# Fitting a nanobody to a zinc/iron-chelating domain

The surface covered by this nanobody combined basic side chains, hydrophobic patches on helices and a loop bearing a phenylalanine. It belonged to a zinc/iron-chelating domain-containing protein from Bacteroidota.

Target sequence: MLPIETNLNRIEKLSIQKENENFRFRNFLKRLDNRKIDKIVQRLHKEITNQIDCLECGNCCHSLTPIVTPEEITRLASMENMDEETFETLNLDIDRFQGSKFLKALPCKYLDGKKCTIYQDRPSDCHSYPHTHKWGFTRRTLSVISNYGICPIVFNIMENLKLELHYTDRPHS

Starting nanobody: QLQLVESGGGLVQAGGSMRLSCAASRNSVFYIMGWHRQAPGKQRELVAKIEDDDPDYADSVKGRFTISRDNTKNTVYLQMNSLKVEDTAVYYCAARYGSIYYDYWGQGTQVTVSS

Here is the predicted structure of the unmutated complex.
Amino acid sequence: MLPIETNLNRIEKLSIQKENENFRFRNFLKRLDNRKIDKIVQRLHKEITNQIDCLECGNCCHSLTPIVTPEEITRLASMENMDEETFETLNLDIDRFQGSKFLKALPCKYLDGKKCTIYQDRPSDCHSYPHTHKWGFTRRTLSVISNYGICPIVFNIMENLKLELHYTDRPHS
Amino acid sequence: QLQLVESGGGLVQAGGSMRLSCAASRNSVFYIMGWHRQAPGKQRELVAKIEDDDPDYADSVKGRFTISRDNTKNTVYLQMNSLKVEDTAVYYCAARYGSIYYDYWGQGTQVTVSS
């Protein structure tokens, strides 16, 4: 396994430099056995997340707007001593593609410094981010690429996956 | 600043075909791209989306419309075949940047299907 990179500025710079490489890698992954890739990524996810403390990072809370379920809306409104309709009007927008409701503020309204003020009660969408442990990794590679420059977990999974698959980038192939 | 630019709308006879295009900034990675439409006096409705490489369609257009994308050009296409008068609407391109639920909209293009 490669040394874990956690420097956010370096990750962001590398995401710009490797943008075309990552698109070519996505095309390479699409030609492989999806179940094999999912097993490799799930193992890498476990190994890498054991070495990264998300409470010390907080970067995704600056740029991500989580989906909230009806049950989570009820809970969050209650925590703020607010009726649901008012809570929705003030805090949520509707996803135009799937109709899901999401917390619309950027950075997240519950972010204080690097820490989530509702960490124990955070939406399930935040709990499972960056979702790299879920089945169907190769069906989400555009989302993975967009997270590559934001989340150290995604960055390190991608770089180690390239290594394990013996991927050598070949511009113009 | 990300912008979406639609093209390809116009007037077409019922039973005809038309292809819409929507181009976005090269520096953006869209997880979801798609098309909505709004007929006069009706609410805007999702027509088709493509999530990564997986297309999905409203029942009213399934089998007649095909969505596709070219990620090297950050472009989404809507091929509309067997057009009906009820397909007459303003068609809006929409896109979602994958790590943000931040929807981008085009300005819309008119599609008019004459009987």

Numbering is sequential along each chain and follows no antibody scheme. The structures and binding outcomes were all computed, with no experimental measurements behind them.

At the start, CDR1 lay against the target's helices around L142, and CDR2 faced target R26, K30 and R139. CDR3 reached target T65 and D95, while framework and CDR residues together surrounded target F97. Each trial mutated the current lead, the best design up to that point, and was compared with it.

## 1. K49F

K49F, in CDR2, left predicted affinity about the same. The lysine had rested against target F97. Phenylalanine kept that contact and also reached target Q98, while binder R69 met target L142. The extra packing brought no clear benefit, and the starting design remained the current lead.

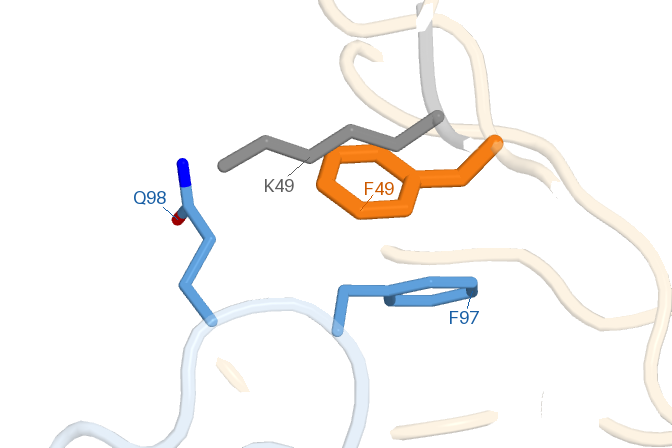
K49F, with the old side chain in gray, the new one in orange, and target F97 and Q98 in blue. Only one of the repeated predictions is pictured each time, with dashes for its possible hydrogen bonds; the text counts only contacts that most of the models share.

## 2. D54S

D54S, also in CDR2, made little difference to predicted binding and was not kept. Aspartate had formed a salt bridge with target R139, whereas serine found no lasting partner. The bridge apparently contributed little, as can happen when water competes for charged groups.

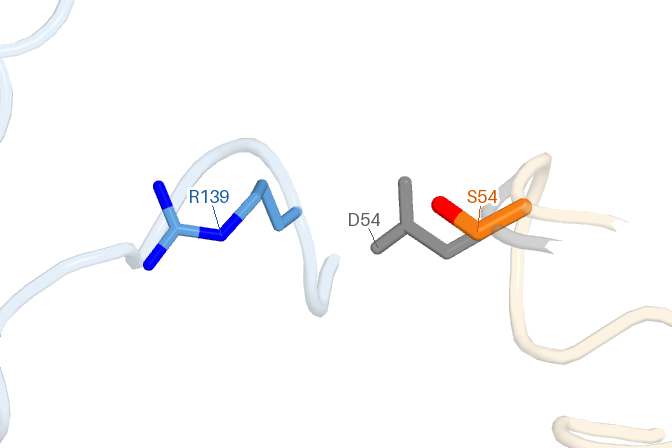
D54S beside target R139.

## 3. D54N

With D54N, predicted affinity was again essentially unchanged, and the current lead stood. Asparagine preserved the size of aspartate without its charge, and only grazed target R139. Together with serine, it suggested that this salt bridge was dispensable.

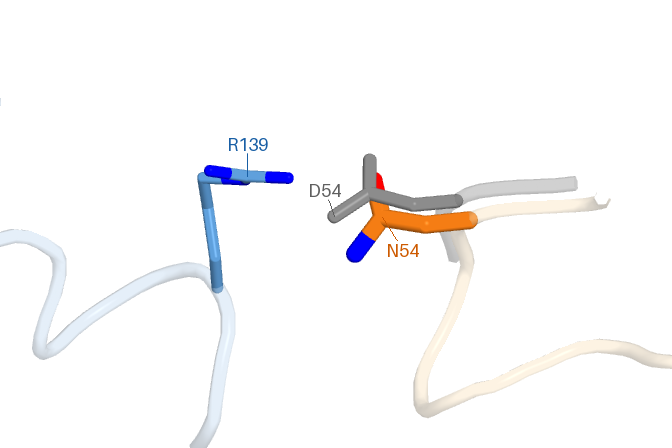
D54N beside target R139.

## 4. E51T

E51T was predicted to improve binding and became the current lead. This CDR2 glutamate had hydrogen-bonded to target Q98. Threonine made no persistent target contact, but neighboring binder D52 gained a hydrogen bond to target T141. The shorter, neutral residue may have helped the loop settle, or reduced the cost of drawing a charge out of water.

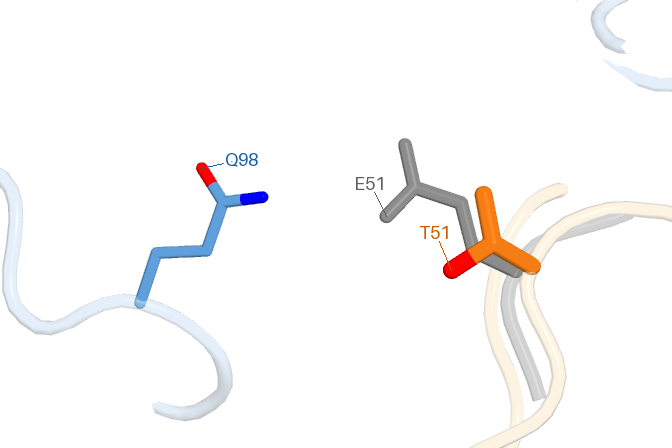
E51T with target Q98.

## 5. R96Q

The nanobody carrying R96Q in CDR3 was predicted to bind more tightly, so this mutation was carried forward with E51T. A salt bridge to target D95 became a hydrogen bond, and packing against target F97 survived. Binder H36 lost its hydrogen bond to the backbone of the target's own R96.

Those contacts alone did not explain the gain. Perhaps glutamine satisfied target D95 without bringing positive charge near the target's arginine.

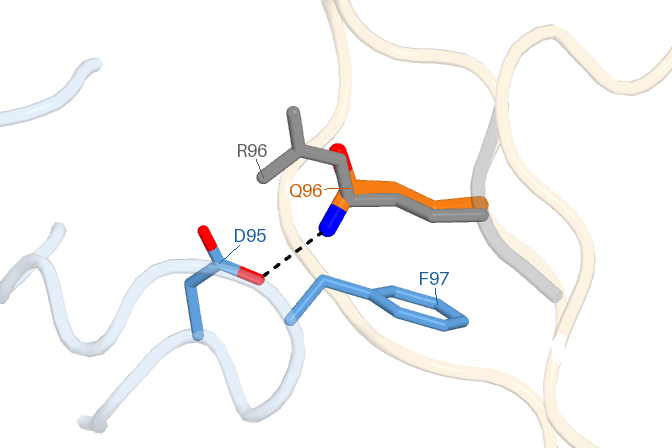
Binder mutation R96Q with target D95 and F97.

## 6. D52F

D52F was predicted to impair binding severely and was discarded. In the current lead, this CDR2 aspartate formed salt bridges with target R26 and K30 and hydrogen bonds to the backbone of target T141 and L142. The variant could not be placed reliably, so its contacts were uncertain. A bulky, nonpolar ring probably could not substitute for a compact carboxylate in that polar network.

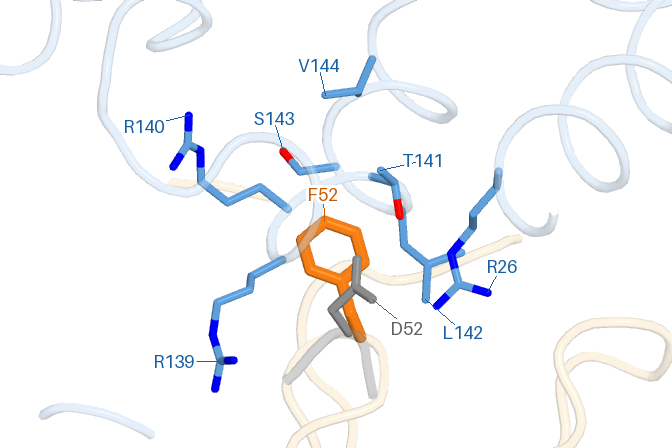
D52F laid onto the earlier design's pose, near target R26, R139, T141 and L142.

## 7. Y101P

Predicted affinity was lower with Y101P, in CDR3, and the mutation was dropped. Tyrosine had packed against target I67 and F102 while its backbone hydrogen-bonded to target T65. Proline touched target T65, D95 and F102, but lost the hydrogen bond and the I67 contact. Its rigid ring and lack of a backbone NH offered a plausible explanation.

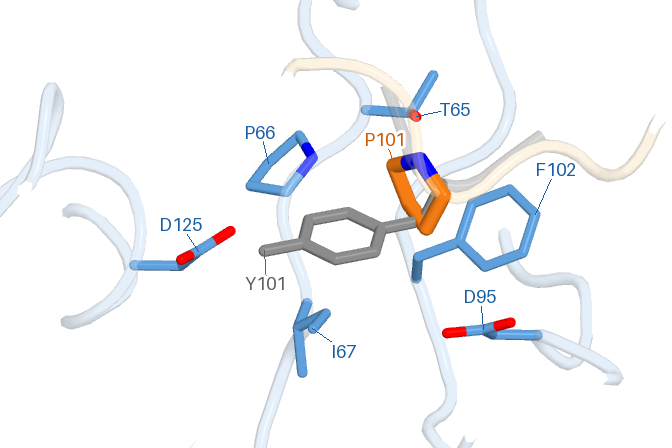
Y101P among target T65, I67, D95 and F102.

## 8. S99G

S99G left predicted binding much as it was and was not adopted. This CDR3 serine had touched target Y129 and hydrogen-bonded to target N147. Glycine instead formed a backbone-to-backbone hydrogen bond with target T65, while the backbone of binder G98 picked up target N147. The new interactions may have offset the losses.

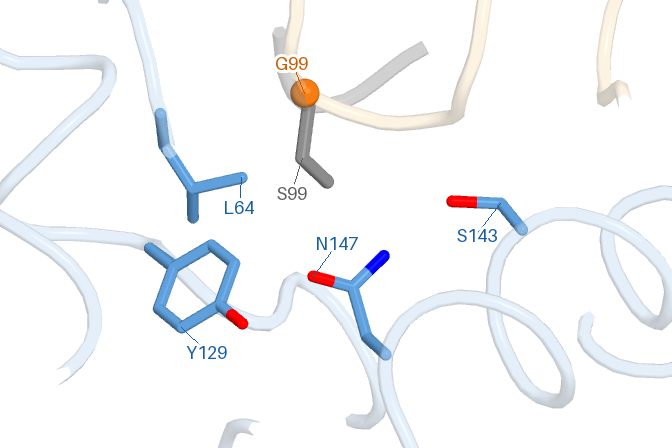
S99G with target L64, Y129, S143 and N147.

## 9. A94W

The A94W variant was predicted to bind far more weakly and was set aside. At the base of CDR3, both alanine and tryptophan touched target F97. However, binder Q96 lost its packing on that ring, and binder D103 lost its hydrogen bond to the backbone of target R96. The large indole probably crowded the space that received the target loop.

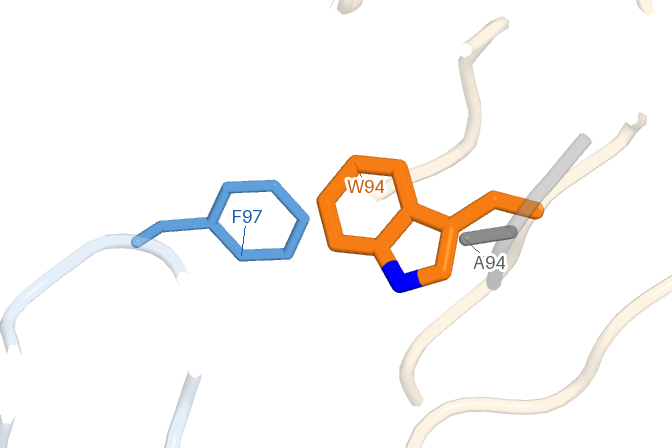
A94W beside target F97.

## 10. F30H

Predicted affinity was much lower with F30H, in CDR1, so the current lead stayed. Phenylalanine had only brushed target L142, and the variant had no dependable pose, so direct contacts did not explain the loss. The phenylalanine may have supported the shape of CDR1 in a way the more polar histidine could not.

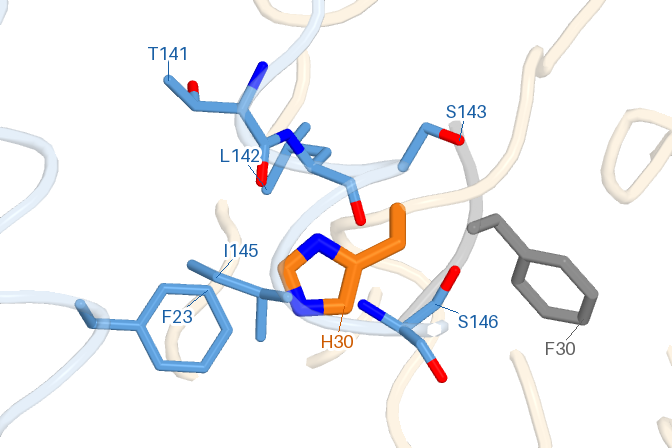
F30H laid onto the earlier design's pose, near target F23, L142, I145 and S146.

## 11. Y31E

Y31E was predicted to impair binding and was not retained. This CDR1 tyrosine had lain against target R140 and S143. Glutamate kept touching S143 and hydrogen-bonded to its backbone, but no longer met R140. Binder D52 and N71 also lost their packing on target L142. A broad aromatic surface seemed to suit this patch better than a negative charge.

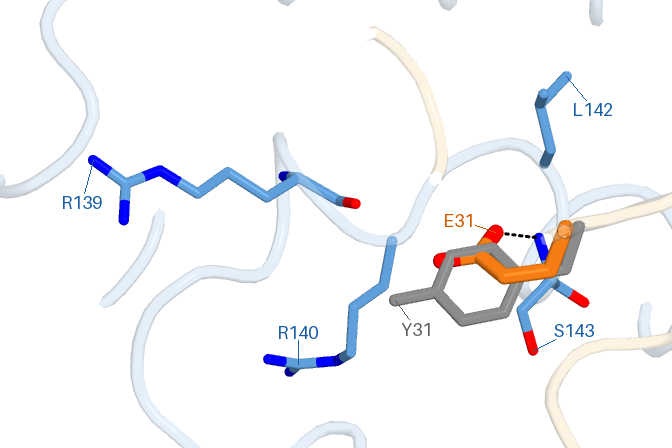
Y31E with target R139, R140, L142 and S143.

## 12. F30M

With F30M, the nanobody was predicted to bind more weakly, and the mutation was dropped. Like phenylalanine, methionine scarcely reached target L142. Some contacts appeared elsewhere, but binder Y31 lost its packing on target R140 and binder Q96 its hydrogen bond to target D95. Both replacements at this position were consistent with an indirect, structural role for phenylalanine.

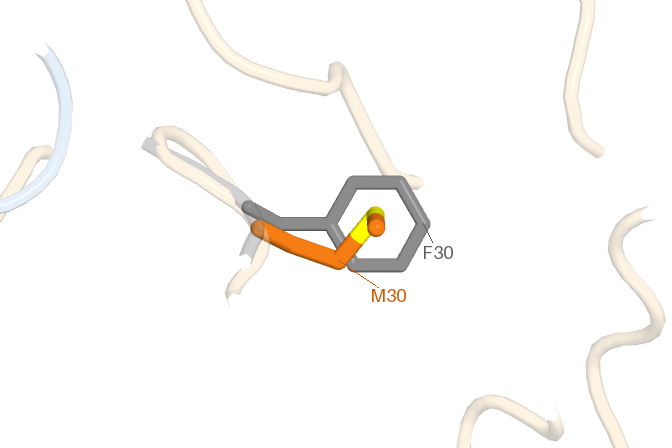
F30M, with no target residue close enough to be drawn.

## 13. Y101R

Y101R had little effect on predicted affinity and did not displace the current lead. Arginine preserved the backbone hydrogen bond to target T65 and the packing against target I67 and F102. Set beside proline, this suggested that an available backbone NH and sufficient side-chain reach mattered more than an aromatic ring.

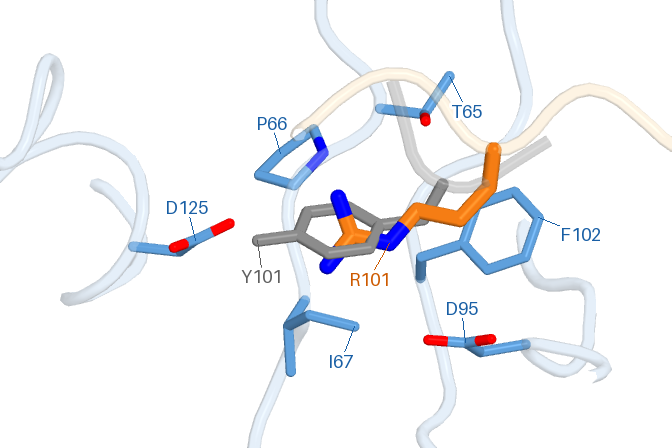
Y101R among target T65, I67, D95 and F102.

## 14. D103N

Predicted affinity was higher with D103N, which joined E51T+R96Q in the current lead. This CDR3 aspartate had sat close to another negative charge, target D95. Asparagine hydrogen-bonded to that residue and kept the contacts with target R96, whose backbone also regained its hydrogen bond with binder H36. Replacing repulsion with a hydrogen bond, at almost constant size, probably accounted for the gain.

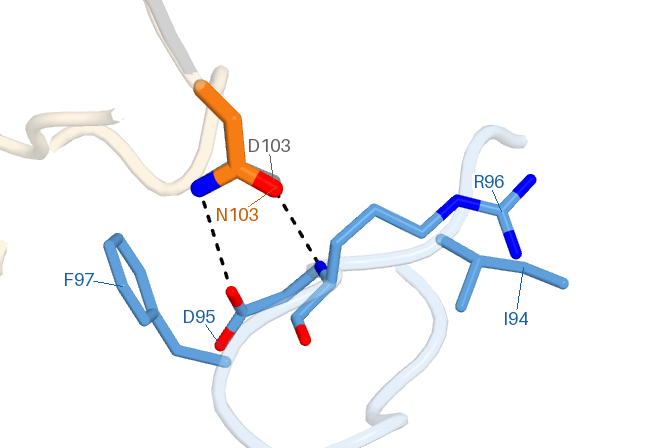
D103N with target I94, D95, R96 and F97.

## 15. G34E

G34E was predicted to impair binding greatly and was rejected. At this CDR1 position, neither residue made more than glancing contact with target F97. Yet binder I32 lost its packing on that ring, and binder H36 lost its contacts with target R96. Adding bulk and charge where there had been no side chain may have displaced the target loop.

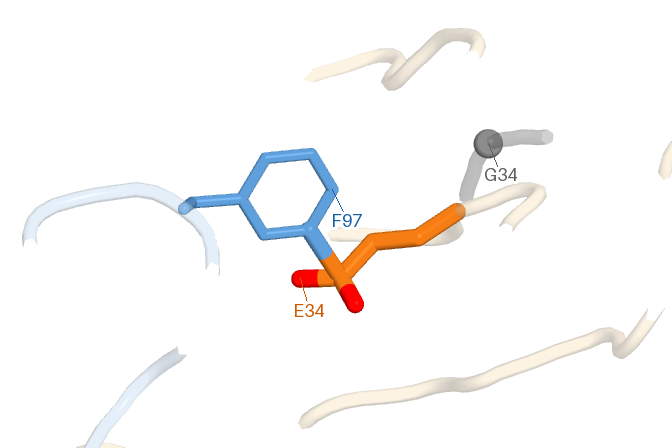
G34E beside target F97.

## 16. A95W

Predicted affinity was far lower with A95W, in CDR3, and the current lead was retained. Alanine and tryptophan alike hardly touched target F97, but binder N103 lost its hydrogen bond to target D95. That seemed too small a change to explain the result fully; the added bulk may have distorted the base of CDR3.

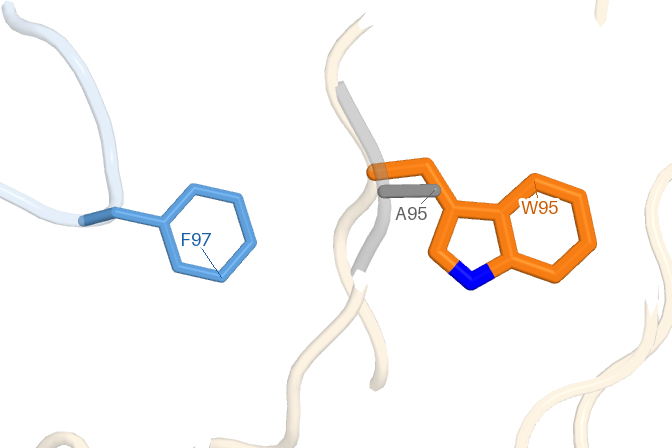
A95W beside target F97.

## 17. I100Q

The I100Q variant was predicted to bind about as tightly as the current lead and was not carried forward. This CDR3 isoleucine had packed against target S63 and L64. Glutamine gave up L64 but added a hydrogen bond to the backbone of S63, while binder S99 lost its bond to target N147. The exchange appeared roughly even.

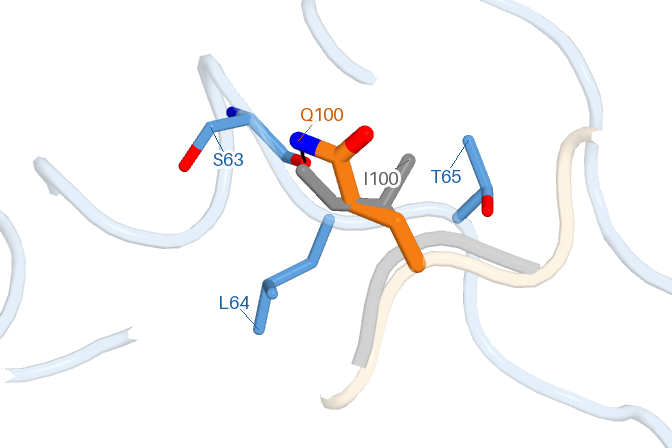
I100Q with target S63, L64 and T65.

## 18. A94F

With A94F, the nanobody was predicted to bind much more weakly, and the mutation was discarded. Phenylalanine still touched target F97, but binder I32 lost that ring and binder H36 lost its contacts with target R96. As with tryptophan, a large aromatic residue seemed to meet the target at its neighbors' expense.

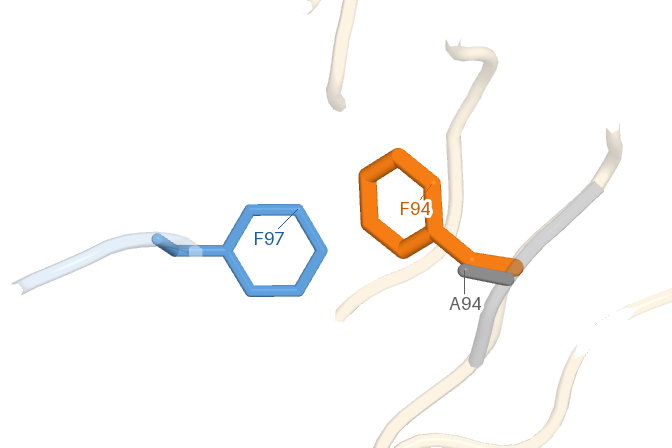
A94F beside target F97.

## What this target wants from a binder

The best design overall carried E51T+R96Q+D103N. It was predicted to bind far more tightly than the starting nanobody, and its interface was modelled with confidence.

Final nanobody: QLQLVESGGGLVQAGGSMRLSCAASRNSVFYIMGWHRQAPGKQRELVAKITDDDPDYADSVKGRFTISRDNTKNTVYLQMNSLKVEDTAVYYCAAQYGSIYYNYWGQGTQVTVSS

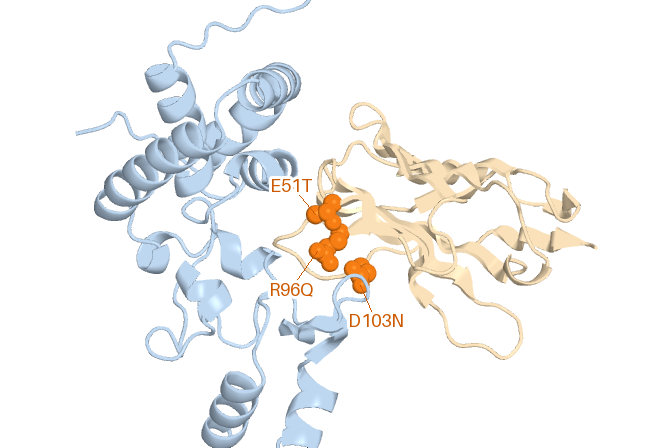
The whole final complex, with the target in pale blue, the binder in pale orange and the side chains of E51T+R96Q+D103N as orange spheres.

The predictions favored leaving room for target F97, with binder I32, H36, L46 and K49 packing around it and small residues at binder positions 34, 94 and 95. Beside target D95, they favored neutral amides at binder positions 96 and 103.

On the helical side, they favored aspartate at binder position 52, facing target R26 and K30, with threonine beside it at 51. In CDR1, V29 covered a hydrophobic patch, while F30 and Y31 fared better than their replacements. Binder position 101 accepted tyrosine or arginine, both of which preserved packing and the backbone bond to target T65. Binder positions 49, 54, 99 and 100 tolerated the mutations tried without clear gain.

The binder changes to avoid, according to these predictions, were large aromatics at 52, 94 or 95, glutamate at 31 or 34, histidine or methionine at 30, and proline at 101.